# Designing a minibinder against a KaiB domain protein

Target, a KaiB domain-containing protein from Burkholderiales: MTDDPRVPDFVDLRLYVTGATPASARAVVNARRFCETHLAGRYRLEVLDIGEHVEQATIDQIVAAPTLIRLAPLPQRRFIGDLSDAERLRRGLDPMPALQGLPAAGVPQ

Starting binder, 65 residues: SPPSPKEAALFAKNRRRAVRILRRRAARDGDDEALEQADTIANHPESIDPASIALFLEQTDEDDD

Backbone model:
Amino acid sequence: MTDDPRVPDFVDLRLYVTGATPASARAVVNARRFCETHLAGRYRLEVLDIGEHVEQATIDQIVAAPTLIRLAPLPQRRFIGDLSDAERLRRGLDPMPALQGLPAAGVPQ
Amino acid sequence: SPPSPKEAALFAKNRRRAVRILRRRAARDGDDEALEQADTIANHPESIDPASIALFLEQTDEDDD
Repeated sequence: MTDDPRVPDFVDLRLYVTGATPASARAVVNARRFCETHLAGRYRLEVLDIGEHVEQATIDQIVAAPTLIRLAPLPQRRFIGDLSDAERLRRGLDPMPALQGLPAAGVPQ
Repeated sequence: SPPSPKEAALFAKNRRRAVRILRRRAARDGDDEALEQADTIANHPESIDPASIALFLEQTDEDDD
């Protein structure tokens, strides 16, 4: 018996990149690590190249890459840069209960 | 491969232009997110893909004065 039928605080994320440049590559690694550490089982992360998705990037108001945009829950939030500061990401996603009480041991920056 | 000196100089110039535009938007519209984006572009250039800034400038019709 589990609580699988429930849909808790699901996080819908989109990461815009420009190919495999160093900053974009770091952002992909950092975004995936953050999501699996803090959002395991309750997120979707879509990685889009700006050059192939110019219209969608315009709709999402992307001014640079890499940029992570939280599409859900509202309000939308944008985090520009390579996402190397995990605490900044955690604070920006603070409305989500699963991010509270991060383990002190074994969680690198 | 690493950027040439010419590419690096162009990125620095484009960064300053983008920062001016975003700070103007932040002041005009009360847009705190634009201010944070401008600060990141200004202070953490290593975290930004240069081509994305060029694309932003090509897509905007705002002056960078």

The binder's first two helices face target Val63 and a strand bearing Arg78 and Ile80. The loop that follows meets target Thr18, Ala65 and Asp82, and the third helix lies against target Val63 to Ala65.

All structures here are computed, and every statement about binding is a prediction drawn from a modeled interface. Each variant is built on the best design so far, called the baseline, and compared with it.

## Helix 2 and the target strand

Mutating binder Glu33 to Gly gives what is expected to be a weaker binder. The glutamate packs against target Arg78, forms a salt bridge with it and hydrogen-bonds to its backbone. Glycine has no side chain to do any of this, and it also tends to destabilize helices.

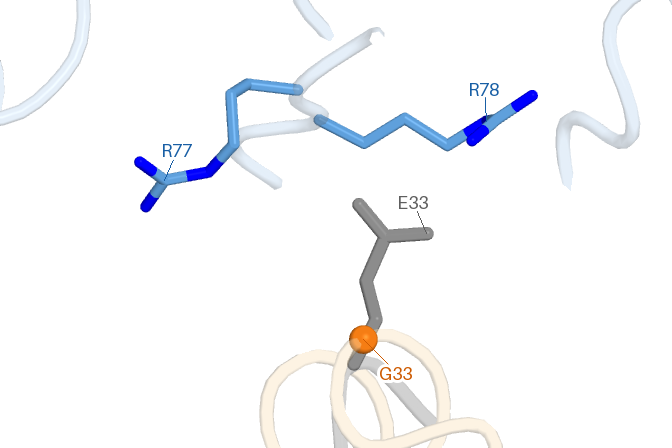
Glu33 to Gly near target Arg77 and Arg78, with the old side chain gray, the new one orange and target residues blue. Dashes in these pictures mark polar contacts in a single prediction; some don't hold up in repeat predictions, and the text doesn't count them.

Binder Gln37 to Leu comes out behind in the prediction. Leucine keeps the contact with target Ile80 and adds Arg78, while binder Ile48 slips off target Ala64. A polar side chain may better suit this spot beside a charged residue.

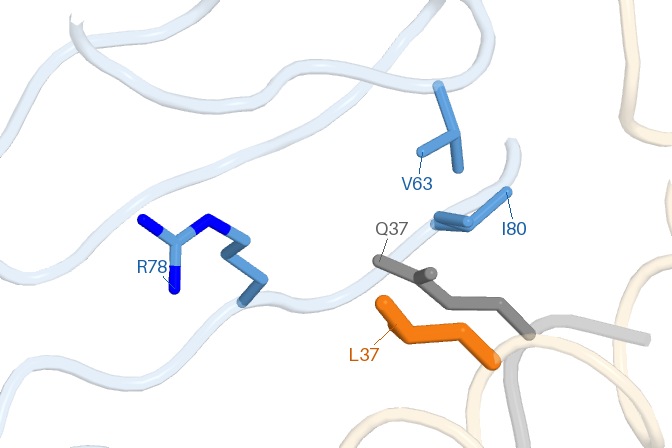
Gln37 to Leu among target Val63, Arg78 and Ile80.

## The central loop and its flanking helices

With binder Gln37 to Val and Ser47 to His, the variant falls far behind in the prediction. Valine touches target Val63 as well as Ile80. Histidine stays against target Gly81 and Asp82 but loses serine's backbone hydrogen bond to Asp82. That loss is a plausible cause, though β-branched valine is also a poor helix former.

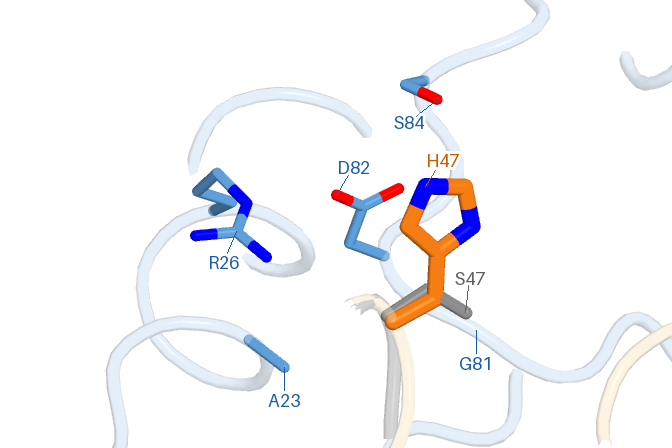
Ser47 to His near target Gly81 and Asp82.

Binder Ser47 to Thr, paired with Leu55 to Phe, is expected to make a stronger binder. Threonine preserves serine's contacts, including the backbone bond. Where leucine only grazes target Ile50, the larger ring rests on Ile50, Val54 and Ala57, although binder Ile48 loosens from target Ala64 and Ile80. The added nonpolar burial may help, but neither mutation is tested alone. Both enter the baseline.

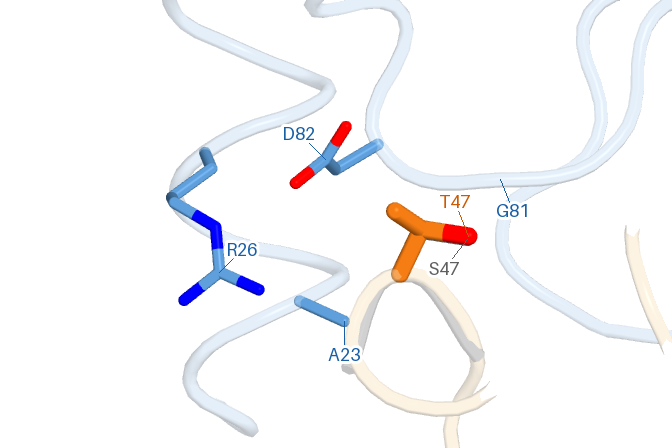
Ser47 to Thr beside target Gly81 and Asp82.

Combining binder Glu33 to Leu with Glu36 to Val yields a much weaker predicted binder. Leucine still lies against target Arg78 but cannot form a salt bridge or side-chain hydrogen bond, and valine gives up the salt bridge to target Arg88. Both arginines lose their acidic partners, which new contacts elsewhere apparently cannot offset.

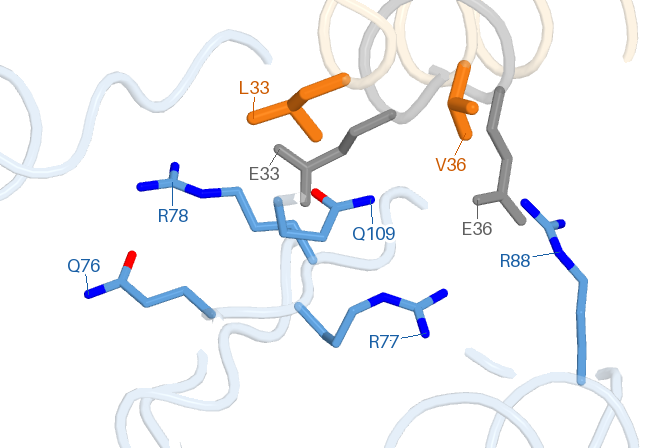
Glu33 to Leu and Glu36 to Val facing target Arg78 and Arg88.

Binder Ser52 to Ile with Phe55 to Tyr comes out far behind in the prediction. Isoleucine reaches additional target residues, Thr18 and Ile50, but lacks the hydroxyl that bonds to the backbone of target Ala65. Tyrosine holds only Val54 of the target patch that phenylalanine covers. Either loss could be responsible.

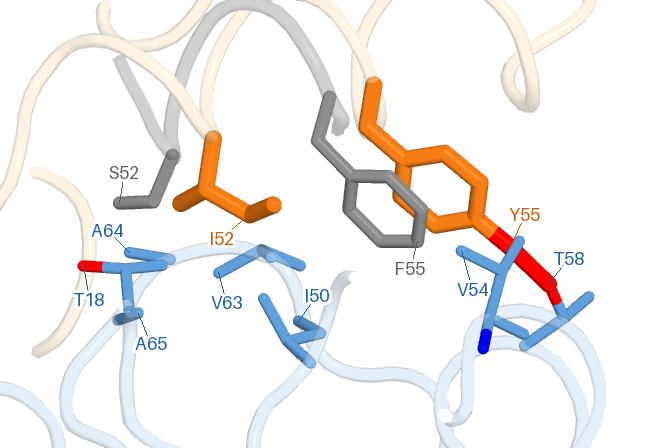
Ser52 to Ile and Phe55 to Tyr near target Ile50, Val54 and Ala65.

## Contacts around target Arg78 and Val63

A weaker binder is expected from binder Gln37 to Arg plus Gln59 to Thr. Arginine keeps target Ile80, leaves Val63 and brings a positive charge close to target Arg78, where repulsion is likely. Threonine drops a faint contact with target Thr58.

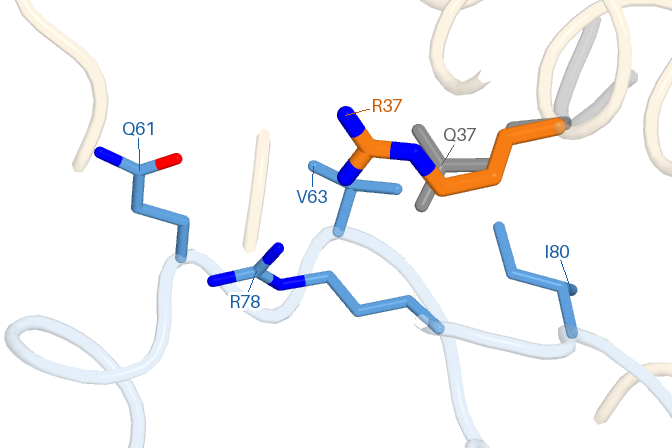
Gln37 to Arg near target Arg78 and Ile80.

The variant carrying binder Glu33 to Asp and Phe56 to Val lands behind in the prediction. Aspartate retains the salt bridge and hydrogen bond with target Arg78, and valine still touches target Val63. The smaller side chains may fit less well, and elsewhere binder Phe55 lets go of target Ala57, but the cause is unresolved.

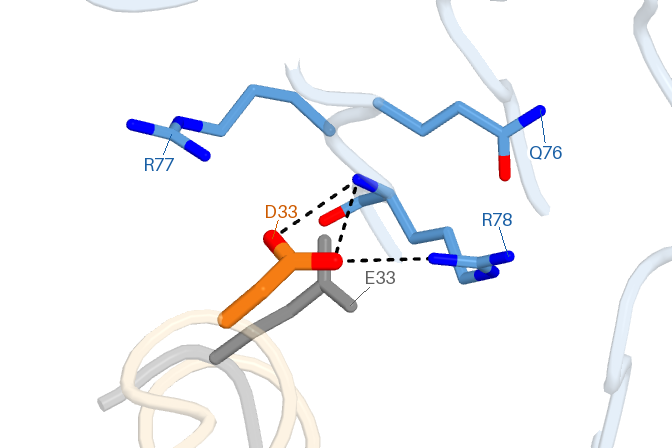
Glu33 to Asp beside target Arg77 and Arg78.

Binder Leu22 to Tyr, in helix 1, is expected to be a much weaker binder. Both side chains contact target Val63, but binder Gln37 now loses that residue, and binder Glu36 and Phe55 also shed packing. The bulky ring may crowd the site and unsettle its neighbors.

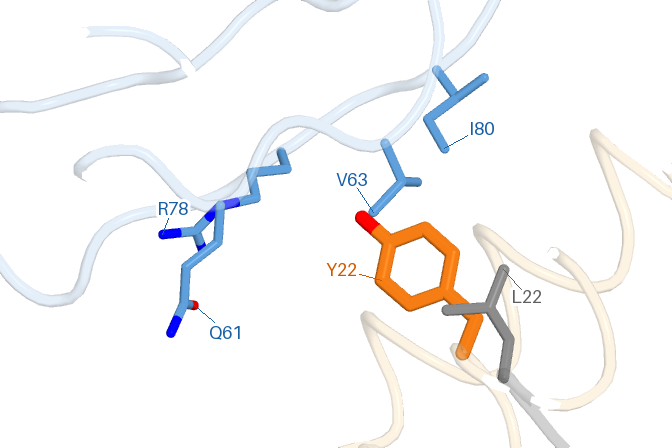
Leu22 to Tyr near target Gln61 and Val63.

Binder Glu33 to Phe together with Ile48 to Gly trails the baseline in the prediction. The binder shifts position, and the ring settles against target Ile62, Thr67, Arg78 and Ile80, while glycine abandons isoleucine's light contacts. The salt bridge to Arg78 and a backbone hydrogen bond from binder Glu46 to target Arg26 both disappear, and the new packing seems not to repay these losses.

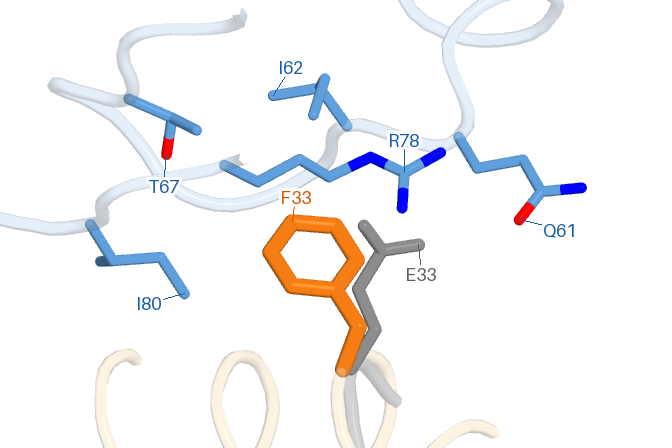
Glu33 to Phe near target Ile62, Thr67, Arg78 and Ile80, with the old binder laid onto the new pose.

For binder Glu33 to His with Glu36 to Met, the prediction is a far weaker binder. Histidine merely rests on target Arg77, and methionine finds no lasting partner. Again the salt bridges to target Arg78 and Arg88 vanish together, suggesting that this positive surface needs complementary charge.

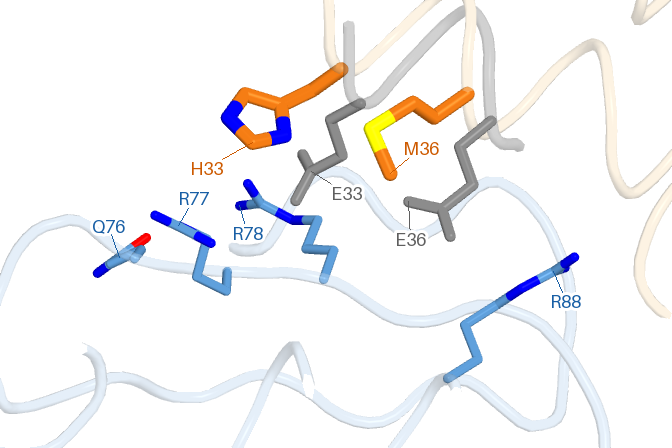
Glu33 to His and Glu36 to Met opposite target Arg77, Arg78 and Arg88.

Changing binder Thr47 to Ile and Phe56 to Tyr puts the variant ahead in the prediction. Isoleucine keeps the packing on target Gly81 and Asp82 and the backbone bond to Asp82, and tyrosine stays on target Val63. With no new partners, the contacts do not explain the gain. Both mutations are carried forward.

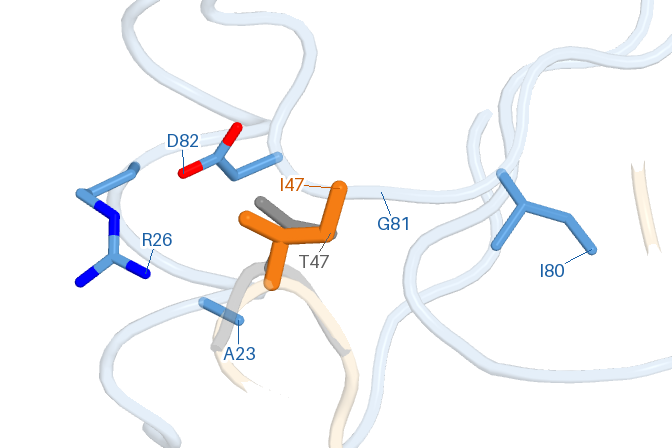
Thr47 to Ile against target Gly81 and Asp82.

Binder Leu22 to Gln alongside Glu33 to Met is expected to be a far weaker binder. Glutamine places a polar amide against nonpolar target Val63, while methionine touches target Arg78 without glutamate's polar bonds. Both mismatches could contribute.

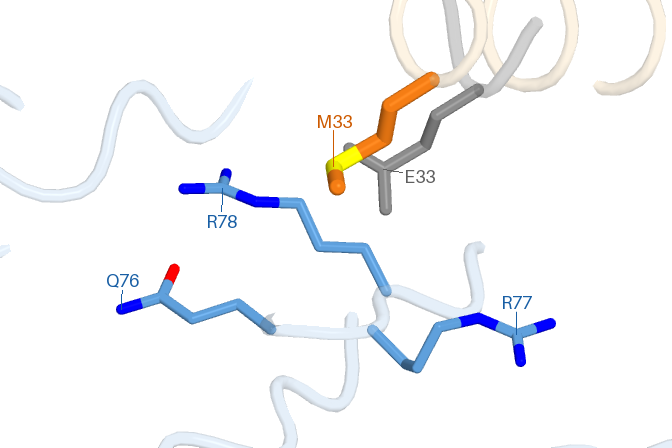
Glu33 to Met beside target Arg78.

Reversing a charge, binder Glu33 to Arg, leaves the design behind in the prediction. The arginine gains a hydrogen bond to target Gln61, but probably repels Arg78, which glutamate attracts. Binder Leu22 and Ile41 also lose their packing on the target.

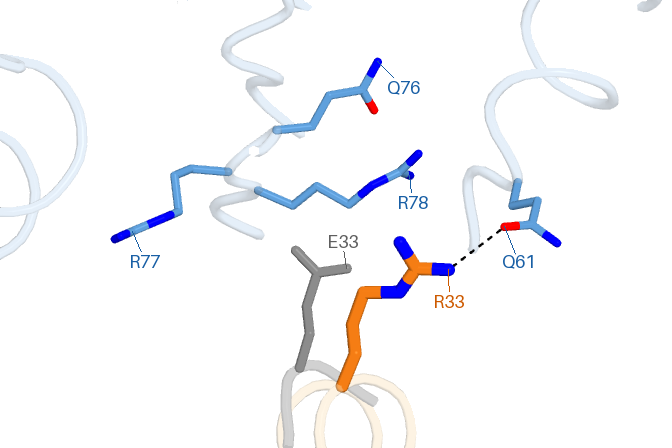
Glu33 to Arg near target Gln61 and Arg78.

## The loop and the nearby hydrophobic contacts

Binder Arg28 to Asn with Ile47 to Asp makes a weaker predicted binder. Position 28 has no consistent target contact in either form. Aspartate 47 sets a negative charge next to target Asp82 and loses the backbone bond to it, so it is the likelier cause.

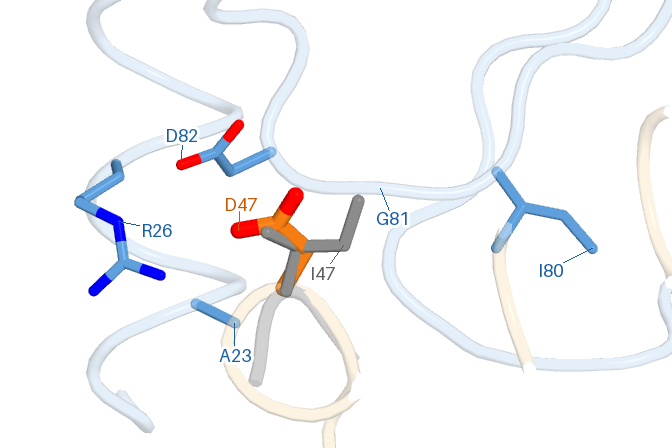
Ile47 to Asp next to target Gly81 and Asp82.

The substitution of binder Asp49 to Asn comes out far behind in the prediction. The backbone bond to target Ala65 survives, but the hydrogen bond to target Thr18 and the packing on Thr21 do not. Although the two side chains are similar in shape, a charged carboxylate is the better hydrogen-bond acceptor, which may be what these threonines require.

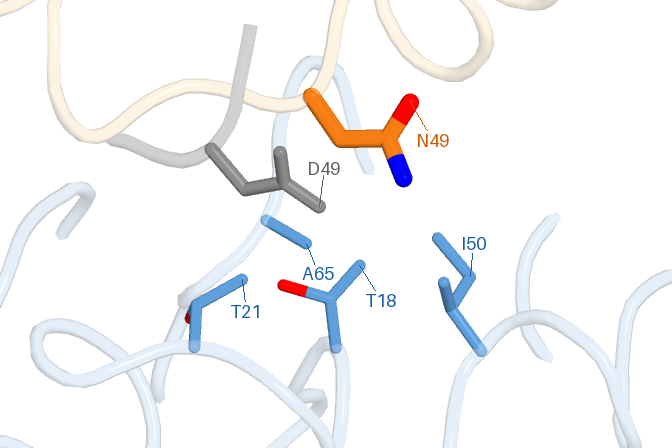
Asp49 to Asn near target Thr18, Thr21 and Ala65.

Binder Ile41 to Leu plus Phe55 to Leu comes out about level in the prediction, and the baseline stays. Position 41 still packs on target Ile80. Leucine 55 keeps target Ile50 but not Gly51 or Val54. The ring therefore looks dispensable here, unless the other mutation compensates.

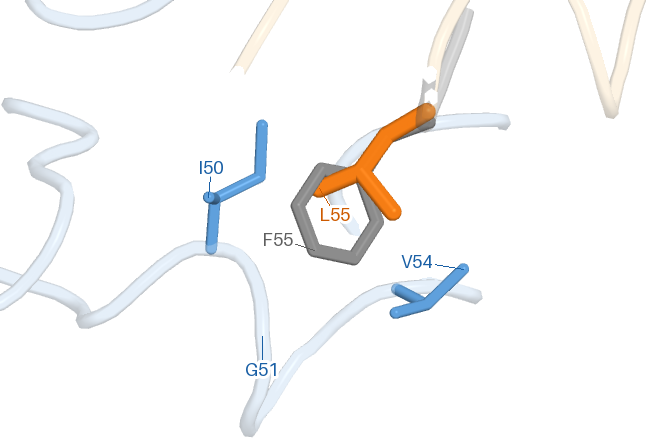
Phe55 to Leu near target Ile50, Gly51 and Val54.

Binder Glu33 to Asp, this time with Ile53 to Val, is expected to be a weaker binder. Aspartate forms salt bridges with both target Arg77 and Arg78, and position 53 still only brushes target Val63 and Ala64. Binder Glu46, however, loses its bond to target Arg26. Negative charge at 33 may not be sufficient, though aspartate is never tested alone.

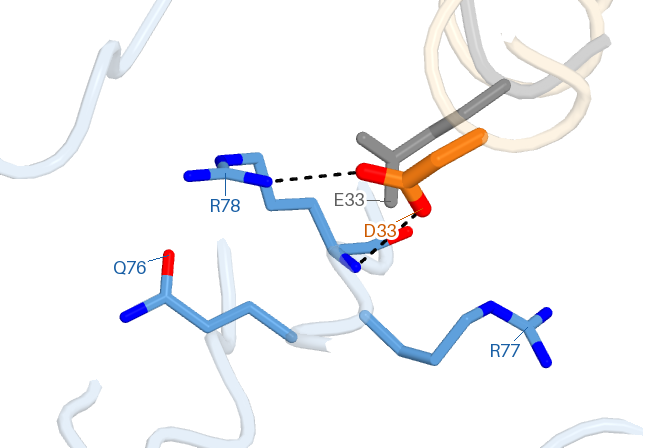
Glu33 to Asp facing target Arg77 and Arg78.

Binder Ile48 to Tyr comes out ahead in the prediction. Isoleucine only skims the surrounding target surface, whereas tyrosine packs against target Ala64 and Ile80, and binder Ile41 gains target Val63. The larger side chain probably fills a loosely occupied space. This mutation joins the baseline.

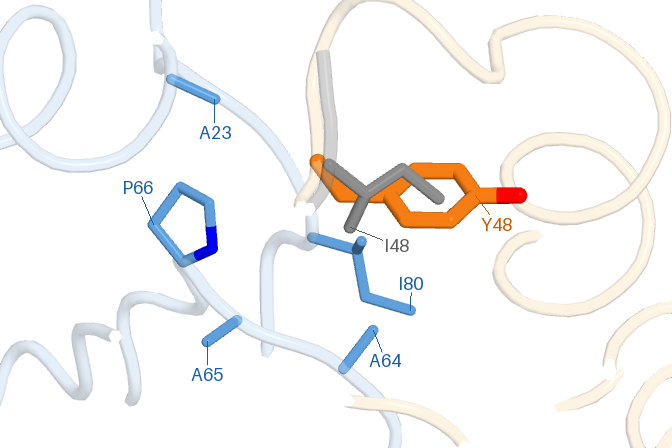
Ile48 to Tyr among target Ala64, Pro66 and Ile80.

## What this target wants

The best design carries Ile47, Tyr48, Phe55 and Tyr56. It is expected to be a much stronger binder than the start, and its interface is modeled with confidence.

Final binder: SPPSPKEAALFAKNRRRAVRILRRRAARDGDDEALEQADTIANHPEIYDPASIAFYLEQTDEDDD

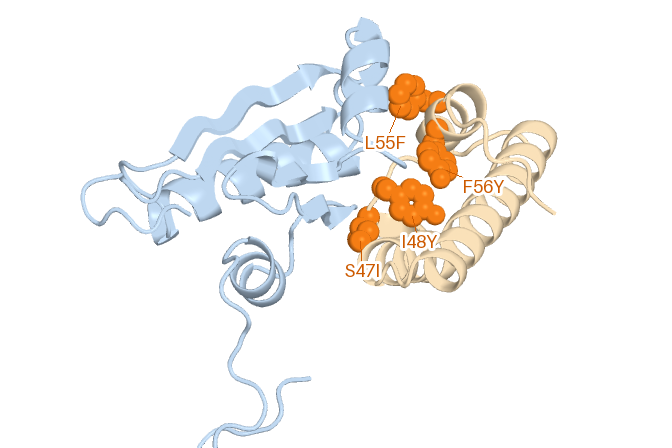
The final complex, with the target pale blue, the binder pale orange and side chains that differ from the start as orange spheres.

The predictions favor acidic side chains opposite the target's arginines: binder Glu33 against Arg77 and Arg78, and Glu36 against Arg77 and Arg88. The evidence is firmer for 33, since 36 only ever changes along with it. They also favor binder Asp49 at target Thr18, and keeping the hydrogen bonds from binder Ser52 to target Ala65 and from the backbone of 47 to target Asp82.

Around target Val63, Ala64 and Ile80, the favored binder residues are a compact leucine at 22, a polar glutamine at 37, an aliphatic side chain at 41 and a tyrosine at 48. Binder Ile47 and Tyr56 are supported only as a pair, and 55 appears to accept phenylalanine or leucine against target Ile50.

The predictions argue against positive charge near target Arg78, negative charge near target Asp82, a bulky ring at binder position 22, and trading an established polar bond for extra nonpolar contact.